A valine just past the end of a β-strand sits at the heart of this site on the Helicobacter HP0268 domain-containing protein, with a tyrosine and several acidic residues nearby. The binder is a nanobody, and both chains are numbered sequentially. All structures and outcomes here are computed, with nothing measured in a lab.

Target: MKLVLAKNTRKSDAKSVELEDLYHEFSEDKRSIFYFAPTNAHKDMLKAVDFFKEKGHTAYLDEVRVSTDEKDFLYELHII

Starting nanobody: QVQLVESGGGMVQPGGSLRLSCAASGFTLSNYAMSWVRRAPGKGPEWVSTILRVGSIISYADSVKGRFTISRDNAKNTLYLQMNSLKPEDTALYYCATLGSRRRPEPPHWGQGTQVTVSS

A model of the two together, with the target as the first chain:
């Protein structure tokens, strides 16, 4: 399952990640907070939450504002 | 007591530079998405820049891209805005603020602002 990452300020193109690659970044690189483009379906973001829960982790999904425009948001996934 | 205090404003000629600081107390800045917002005389608030909890995710308003740089020093609990190539239209009161989320819909914390005046 692929999810579209949030664009980095130094990169112009959106990149996608597989859930297994995301797990590697969490477990080996100690990265616990990830941001995803608003173009991902909310149901796919919930599947990502379930993926980490099935691996024995707590996962929080949030929609965070990136400007004063409420339509301008990113998904935030925080894994513990 | 939660507090945000902006500083580093002043008067500068067009083409000049200023660095704004936003010192946070009473909370941990790194737990929040942070923004700079400016208010020019007679105008409503204009969003300038945002930095998320992971400091590699940064966004800028088109009007300031390439000239302004937002950054954060978590050890000092301080947010920064480096402003280069300043123009008269950048004249405004600059505020830092927390940004909310769906899970944390609380009103943002705001500072008092620091005045930036760009005039020849």
């Amino acid at each position: 399952m692929k999810l579209v990452l949030a664009k980095n300020t130094r990169k112009s193109d959106a990149k996608s990640v597989e859930l297994e690659d995301l797990y590697h970044e969490f477990s080996e690189d100690k990265r616990s907070i990830f941001y995803f483009a608003p173009t991902n379906a909310h149901k796919d973001m919930l599947k990502a939450v379930d993926f980490f829960k099935e691996k024995g982790h707590t996962a929080y999904l949030d929609e965070v504002r990136v400007s004063t425009d409420e339509k301008d948001f990113l998904y935030e996934l925080h894994i513990i | 007591q939660v507090q945000l205090v902006e500083s580093g404003g002043g008067m500068v000629q067009p083409g000049g530079s200023l660095r704004l600081s936003c010192a946070a107390s009473g909370f941990t800045l790194s737990n929040y998405a942070m923004s700079w917002v400016r208010r020019a005389p007679g105008k409503g608030p204009e969003w300038v820049s945002t930095i998320l909890r992971v400091g590699s995710i940064i966004s800028y308003a088109d009007s300031v891209k390439g000239r302004f740089t937002i950054s954060r020093d978590n050890a000092k609990n301080t947010l920064y805005l480096q402003m280069n190539s300043l123009k008269p239209e950048d004249t405004a009161l600059y505020y830092c603020a927390t940004l909310g989320s769906r899970r944390r819909p609380e009103p943002p914390h705001w500072g008092q602002g620091t005045q930036v005046t760009v005039s020849s």

That valine is target V66. The binder's CDR2 covers it and target Y35, while CDR3 runs along target D62 to R65, making backbone hydrogen bonds. All swaps are in the binder.

With I57→L, R102→V and R103→Y, predicted binding is weaker than at the start. In CDR2, L57 adds target A6 and N8 to its Y35 contact, and both CDR3 positions keep their backbone bonds. Binder S59 loses its hydrogen bond to target V66, which may offset the added packing.

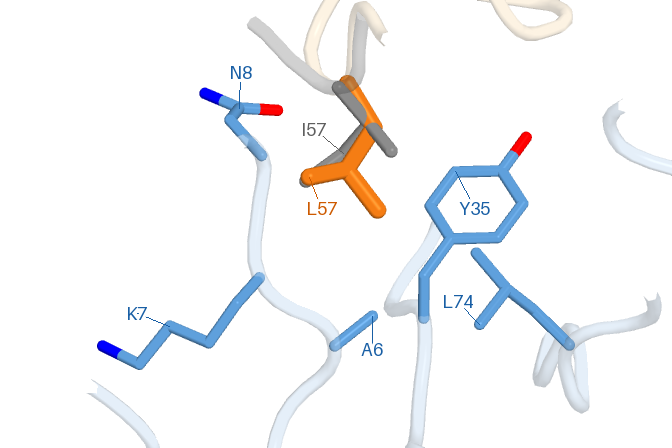
I57→L beside target A6, N8 and Y35, with the old side chain gray, the new one orange and target residues blue. Dashes in these pictures mark polar contacts in a single prediction; the description keeps to bonds found in a majority of the models.

T50→D with S101→D is strongly disfavored by the calculation. T50 bonded to the backbone of target V66 and S101 to target D62, but the mutant cannot be placed reliably. Burying one carboxylate and setting another beside an acid are plausible costs.

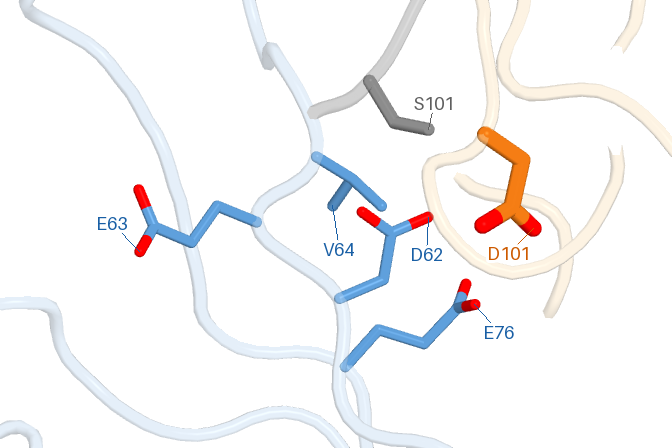
S101→D overlaid on the earlier pose, near target D62, E63 and V64.

The mutant carrying T50→S, R53→I and I57→R underperforms in silico. Its docking is uncertain, so the new contacts are unknown. Isoleucine cannot replace R53's salt bridge to target E76, and arginine may suit target Y35 less well than I57 did.

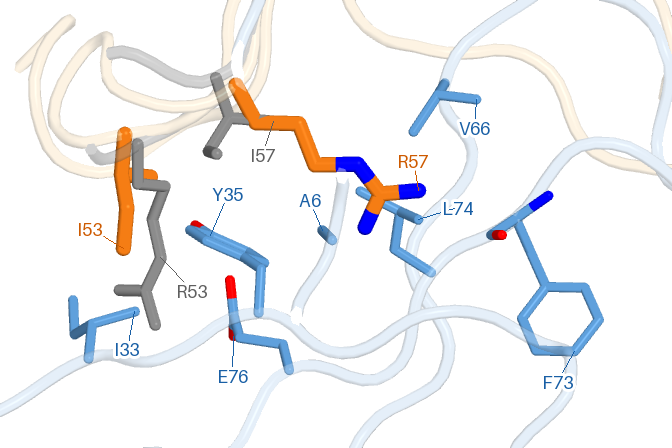
I57→R and R53→I on the earlier pose, with target I33, Y35 and E76.

Combining G55→D, I58→T and P108→A gives a poorer predicted binder. T58 gains hydrogen bonds to target T9, while positions 55 and 108 make no lasting contact before or after. The cost may lie in CDR3, where G100 and S101 lose their bonds to target R65 and D62.

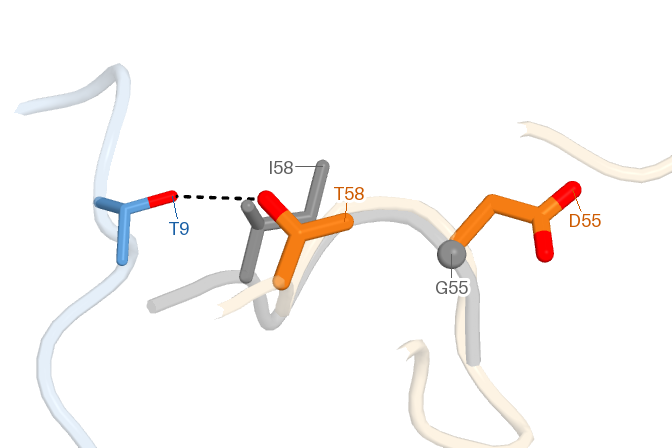
I58→T and G55→D with target T9.

L52→M plus I58→Y makes predicted binding stronger, and this mutant becomes the current lead. M52 keeps target Y35 and V66 and also reaches L74, while Y58 extends from target T9 to N8. Fuller coverage by larger side chains probably helps, though neither swap is tested alone.

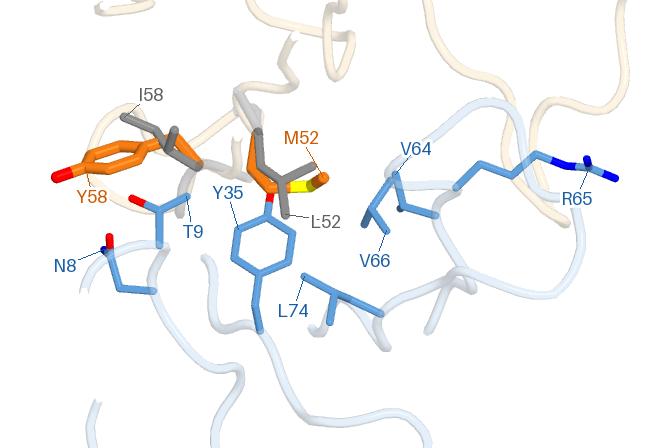
L52→M and I58→Y among target N8, T9, Y35, V66 and L74.

The calculation favors V54→P, G55→P and S59→Y together, and all are carried forward. Where serine only grazed target V66, Y59 lies against V66 and L74 and hydrogen-bonds to the K7 backbone. Tyrosine seems suited to a hydrophobic patch with a polar edge. Packing against target I33 largely passes from position 54 to P55, and the prolines may also stiffen CDR2.

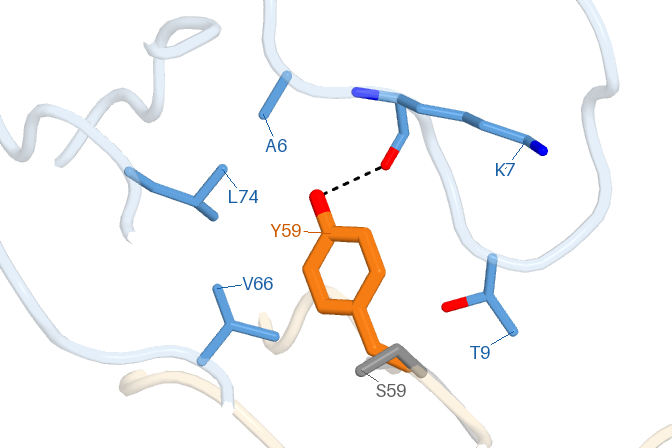
S59→Y with target K7, V66 and L74.

A33→E, T50→L and R53→M yield a far poorer predicted binder than the current lead. No dependable complex emerges. The swaps remove T50's hydroxyl and the charge that paired with target E76, and put an acid in CDR1 near hydrophobic target V64; any of these could hurt.

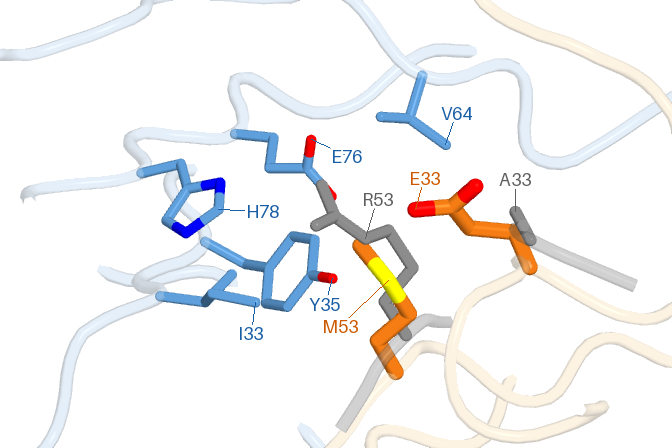
R53→M and A33→E near target Y35, V64 and E76.

P55→L with Y58→R leaves predicted binding about the same, and neither swap is kept. L55 gives up target I33, and R58 trades contact with target T9 for a backbone bond to N8. New packing of binder W47 and Y59 against target R10 may balance the losses.

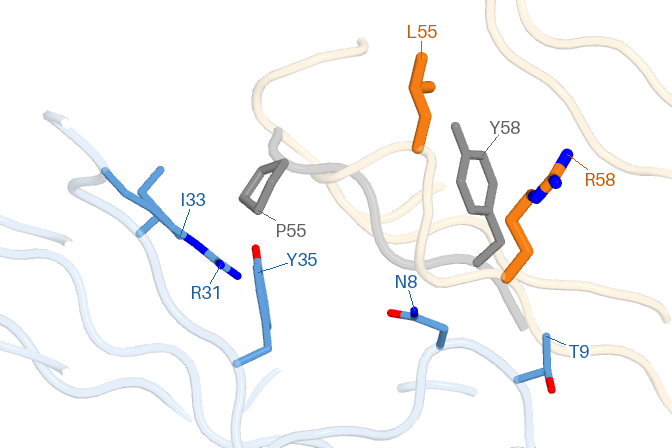
Y58→R and P55→L with target N8, T9, R31 and I33.

After R53→E, Y59→N and L99→D, predicted binding is much weaker. The mutant has no trustworthy placement. In the current lead's arrangement, E53 would face the like charge of target E76, N59 would lack a ring to cover V66 and L74, and D99 would replace nonpolar packing against target R65 and S67.

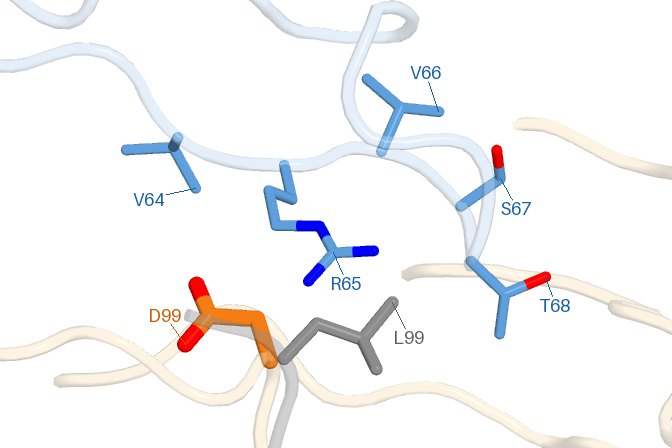
L99→D superposed on the earlier pose, beside target R65, V66 and S67.

The pair L99→F and G100→L is disfavored by the calculation. F99 adds contact with target T68, but L100 loses glycine's backbone bond to target R65, and binder R102 and R103 lose theirs to target D62. A side chain at 100 probably disturbs how CDR3 lies along the strand.

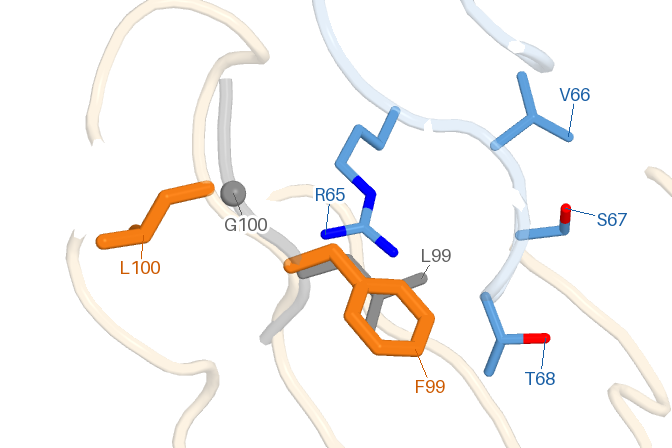
L99→F and G100→L beside target R65 to T68.

Y59→S together with R102→K underperforms in silico. K102 retains the backbone bonds and adds a salt bridge to target E63. S59, however, only skims target T9 and V66, losing the K7 bond and the L74 packing. That loss seems to outweigh the new ion pair.

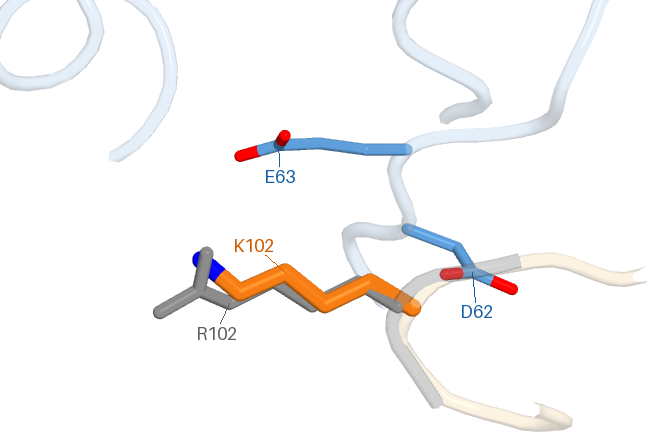
R102→K with target D62 and E63.

The T50→H and S101→N mutant is a much poorer predicted binder. H50 bonds to the backbone of target R65 instead of V66, and N101 loses serine's bond to target D62 and its contact with V64. Binder G100 also loses its bond to target R65, suggesting that larger residues here unsettle the strand pairing.

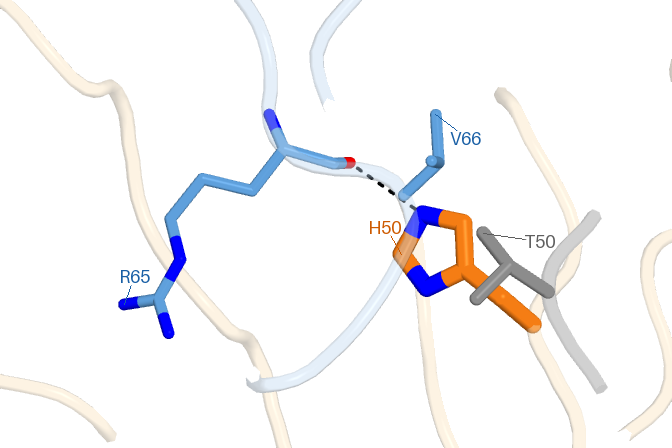
T50→H with target R65 and V66.

M52→I, I57→Q and Y58→L weaken predicted binding sharply. I52 retains only target Y35, dropping V64, V66 and L74, perhaps because its branched side chain has less reach. Q57 leaves target Y35 and L58 hardly meets T9, so packing thins across CDR2.

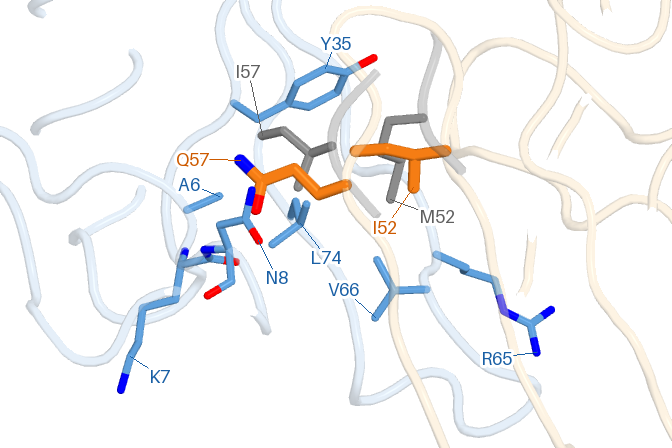
M52→I and I57→Q among target A6, N8, Y35, V66 and L74.

Pairing R53→K with G100→L is heavily disfavored by the calculation. K53 preserves the backbone bond to target Y35 and the salt bridge to E76. As before, L100 comes with the loss of CDR3's backbone bonds to target R65 and D62, making it the likelier cause. The contacts do not explain why the drop is larger this time.

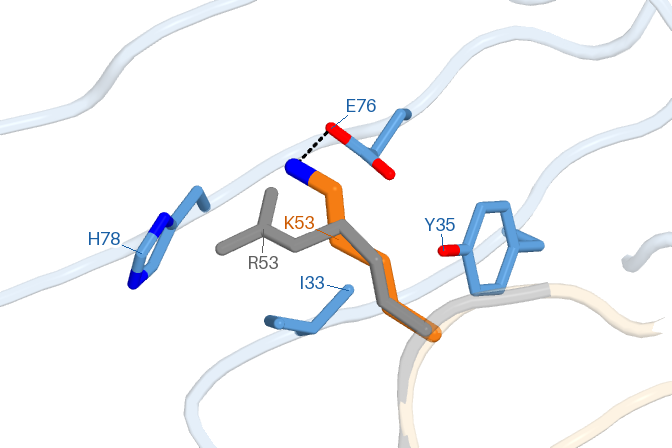
R53→K with target I33, Y35, E76 and H78.

The mutant with M52→F, Y58→T and R103→N outperforms the current lead in silico and replaces it. F52 covers target Y35, V64, V66 and L74 as methionine did, and its rigid ring may fill the space better. N103 adds a hydrogen bond to the backbone of target L61. T58 makes only slight contact, while binder W47 and Y59 gain target R10. The gain cannot be assigned to one swap.

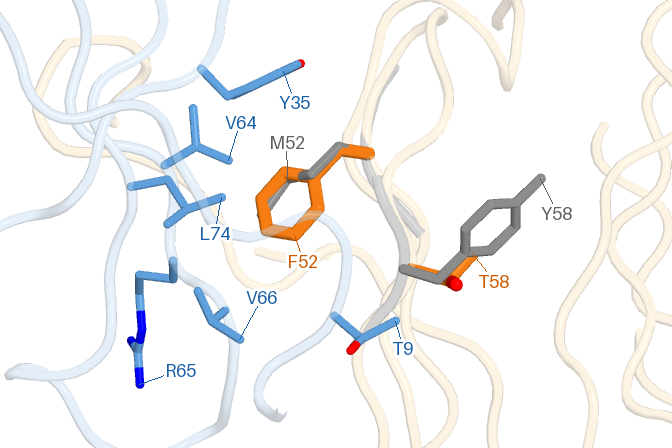
M52→F and Y58→T with target T9, Y35, V64, V66 and L74.

With I57→T and Y59→L, predicted binding is far weaker. T57 scarcely reaches target Y35. L59 still covers target V66 and L74 but loses K7, T9 and R10, including the hydrogen bond, which suggests that hydrophobicity alone does not replace tyrosine.

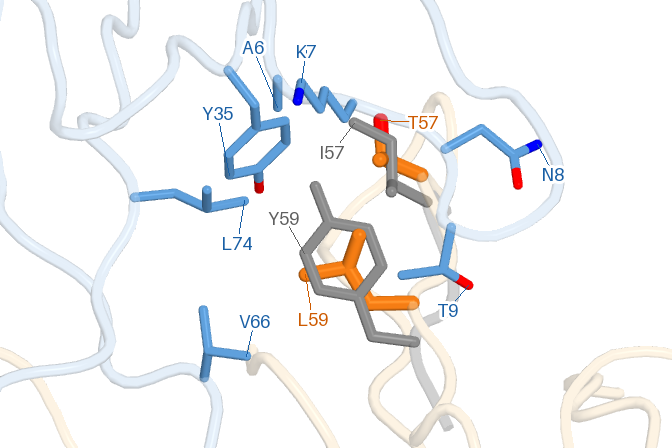
Y59→L and I57→T near target K7, T9, Y35, V66 and L74.

P55→L, S101→L and N103→S make a poorer predicted binder. L55 loses proline's contact with target R31, L101 touches target D62 without serine's hydrogen bond, and S103 shifts from target L61 and D62 to E63. A new salt bridge from binder R104 to target D62 apparently does not compensate.

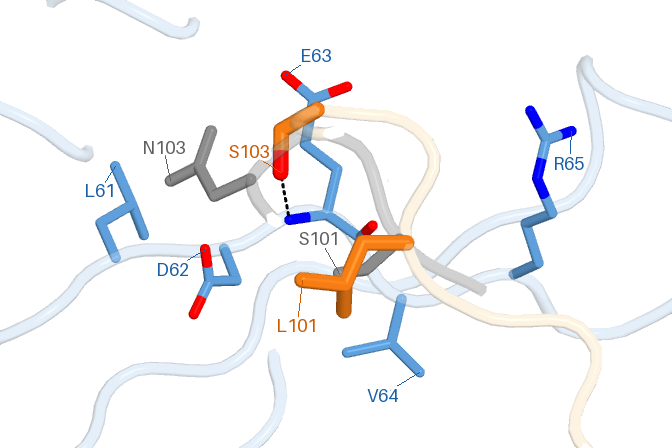
S101→L and N103→S along target L61 to R65.

The best design overall carries L52→F, V54→P, G55→P, I58→T, S59→Y and R103→N. It is a far better predicted binder than the start, with a confidently modelled interface.

Final nanobody: QVQLVESGGGMVQPGGSLRLSCAASGFTLSNYAMSWVRRAPGKGPEWVSTIFRPPSITYYADSVKGRFTISRDNAKNTLYLQMNSLKPEDTALYYCATLGSRNRPEPPHWGQGTQVTVSS

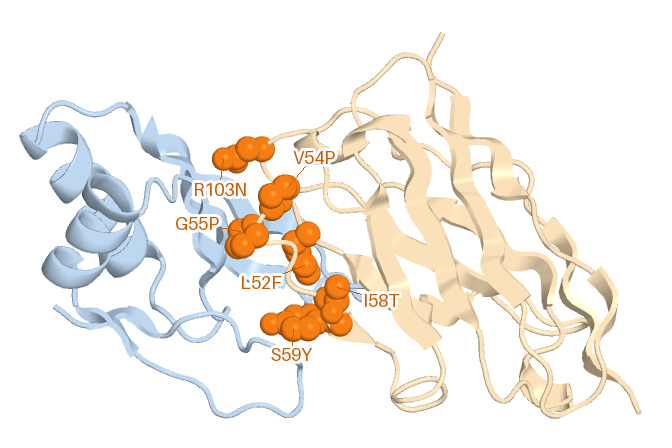
The final complex, with the target pale blue, the binder pale orange and side chains that differ from the start as orange spheres.

The predictions favor a binder that covers the hydrophobic patch of target Y35, V64, V66 and L74 while pairing with the strand from D62 to R65. On the patch, they prefer phenylalanine or methionine at binder position 52, isoleucine at 57, and a tyrosine at 59 that also bonds to target K7. Binder T50 supplies a small hydrogen-bonding side chain for the target V66 backbone, and R53 a positive charge for target E76. Along the strand, the favored pattern is glycine at 100, serine at 101 and intact backbone bonds from 102 and 103, with N103 also reaching target L61. Binder position 58 appears more tolerant.

Because the swaps come in groups, these preferences are inferences. The disfavored mutants point to avoiding acids opposite target D62 or E76, bulk at binder positions 50, 100 and 101, loss of the positive charge at 53, and side chains with less reach at 52 or 59.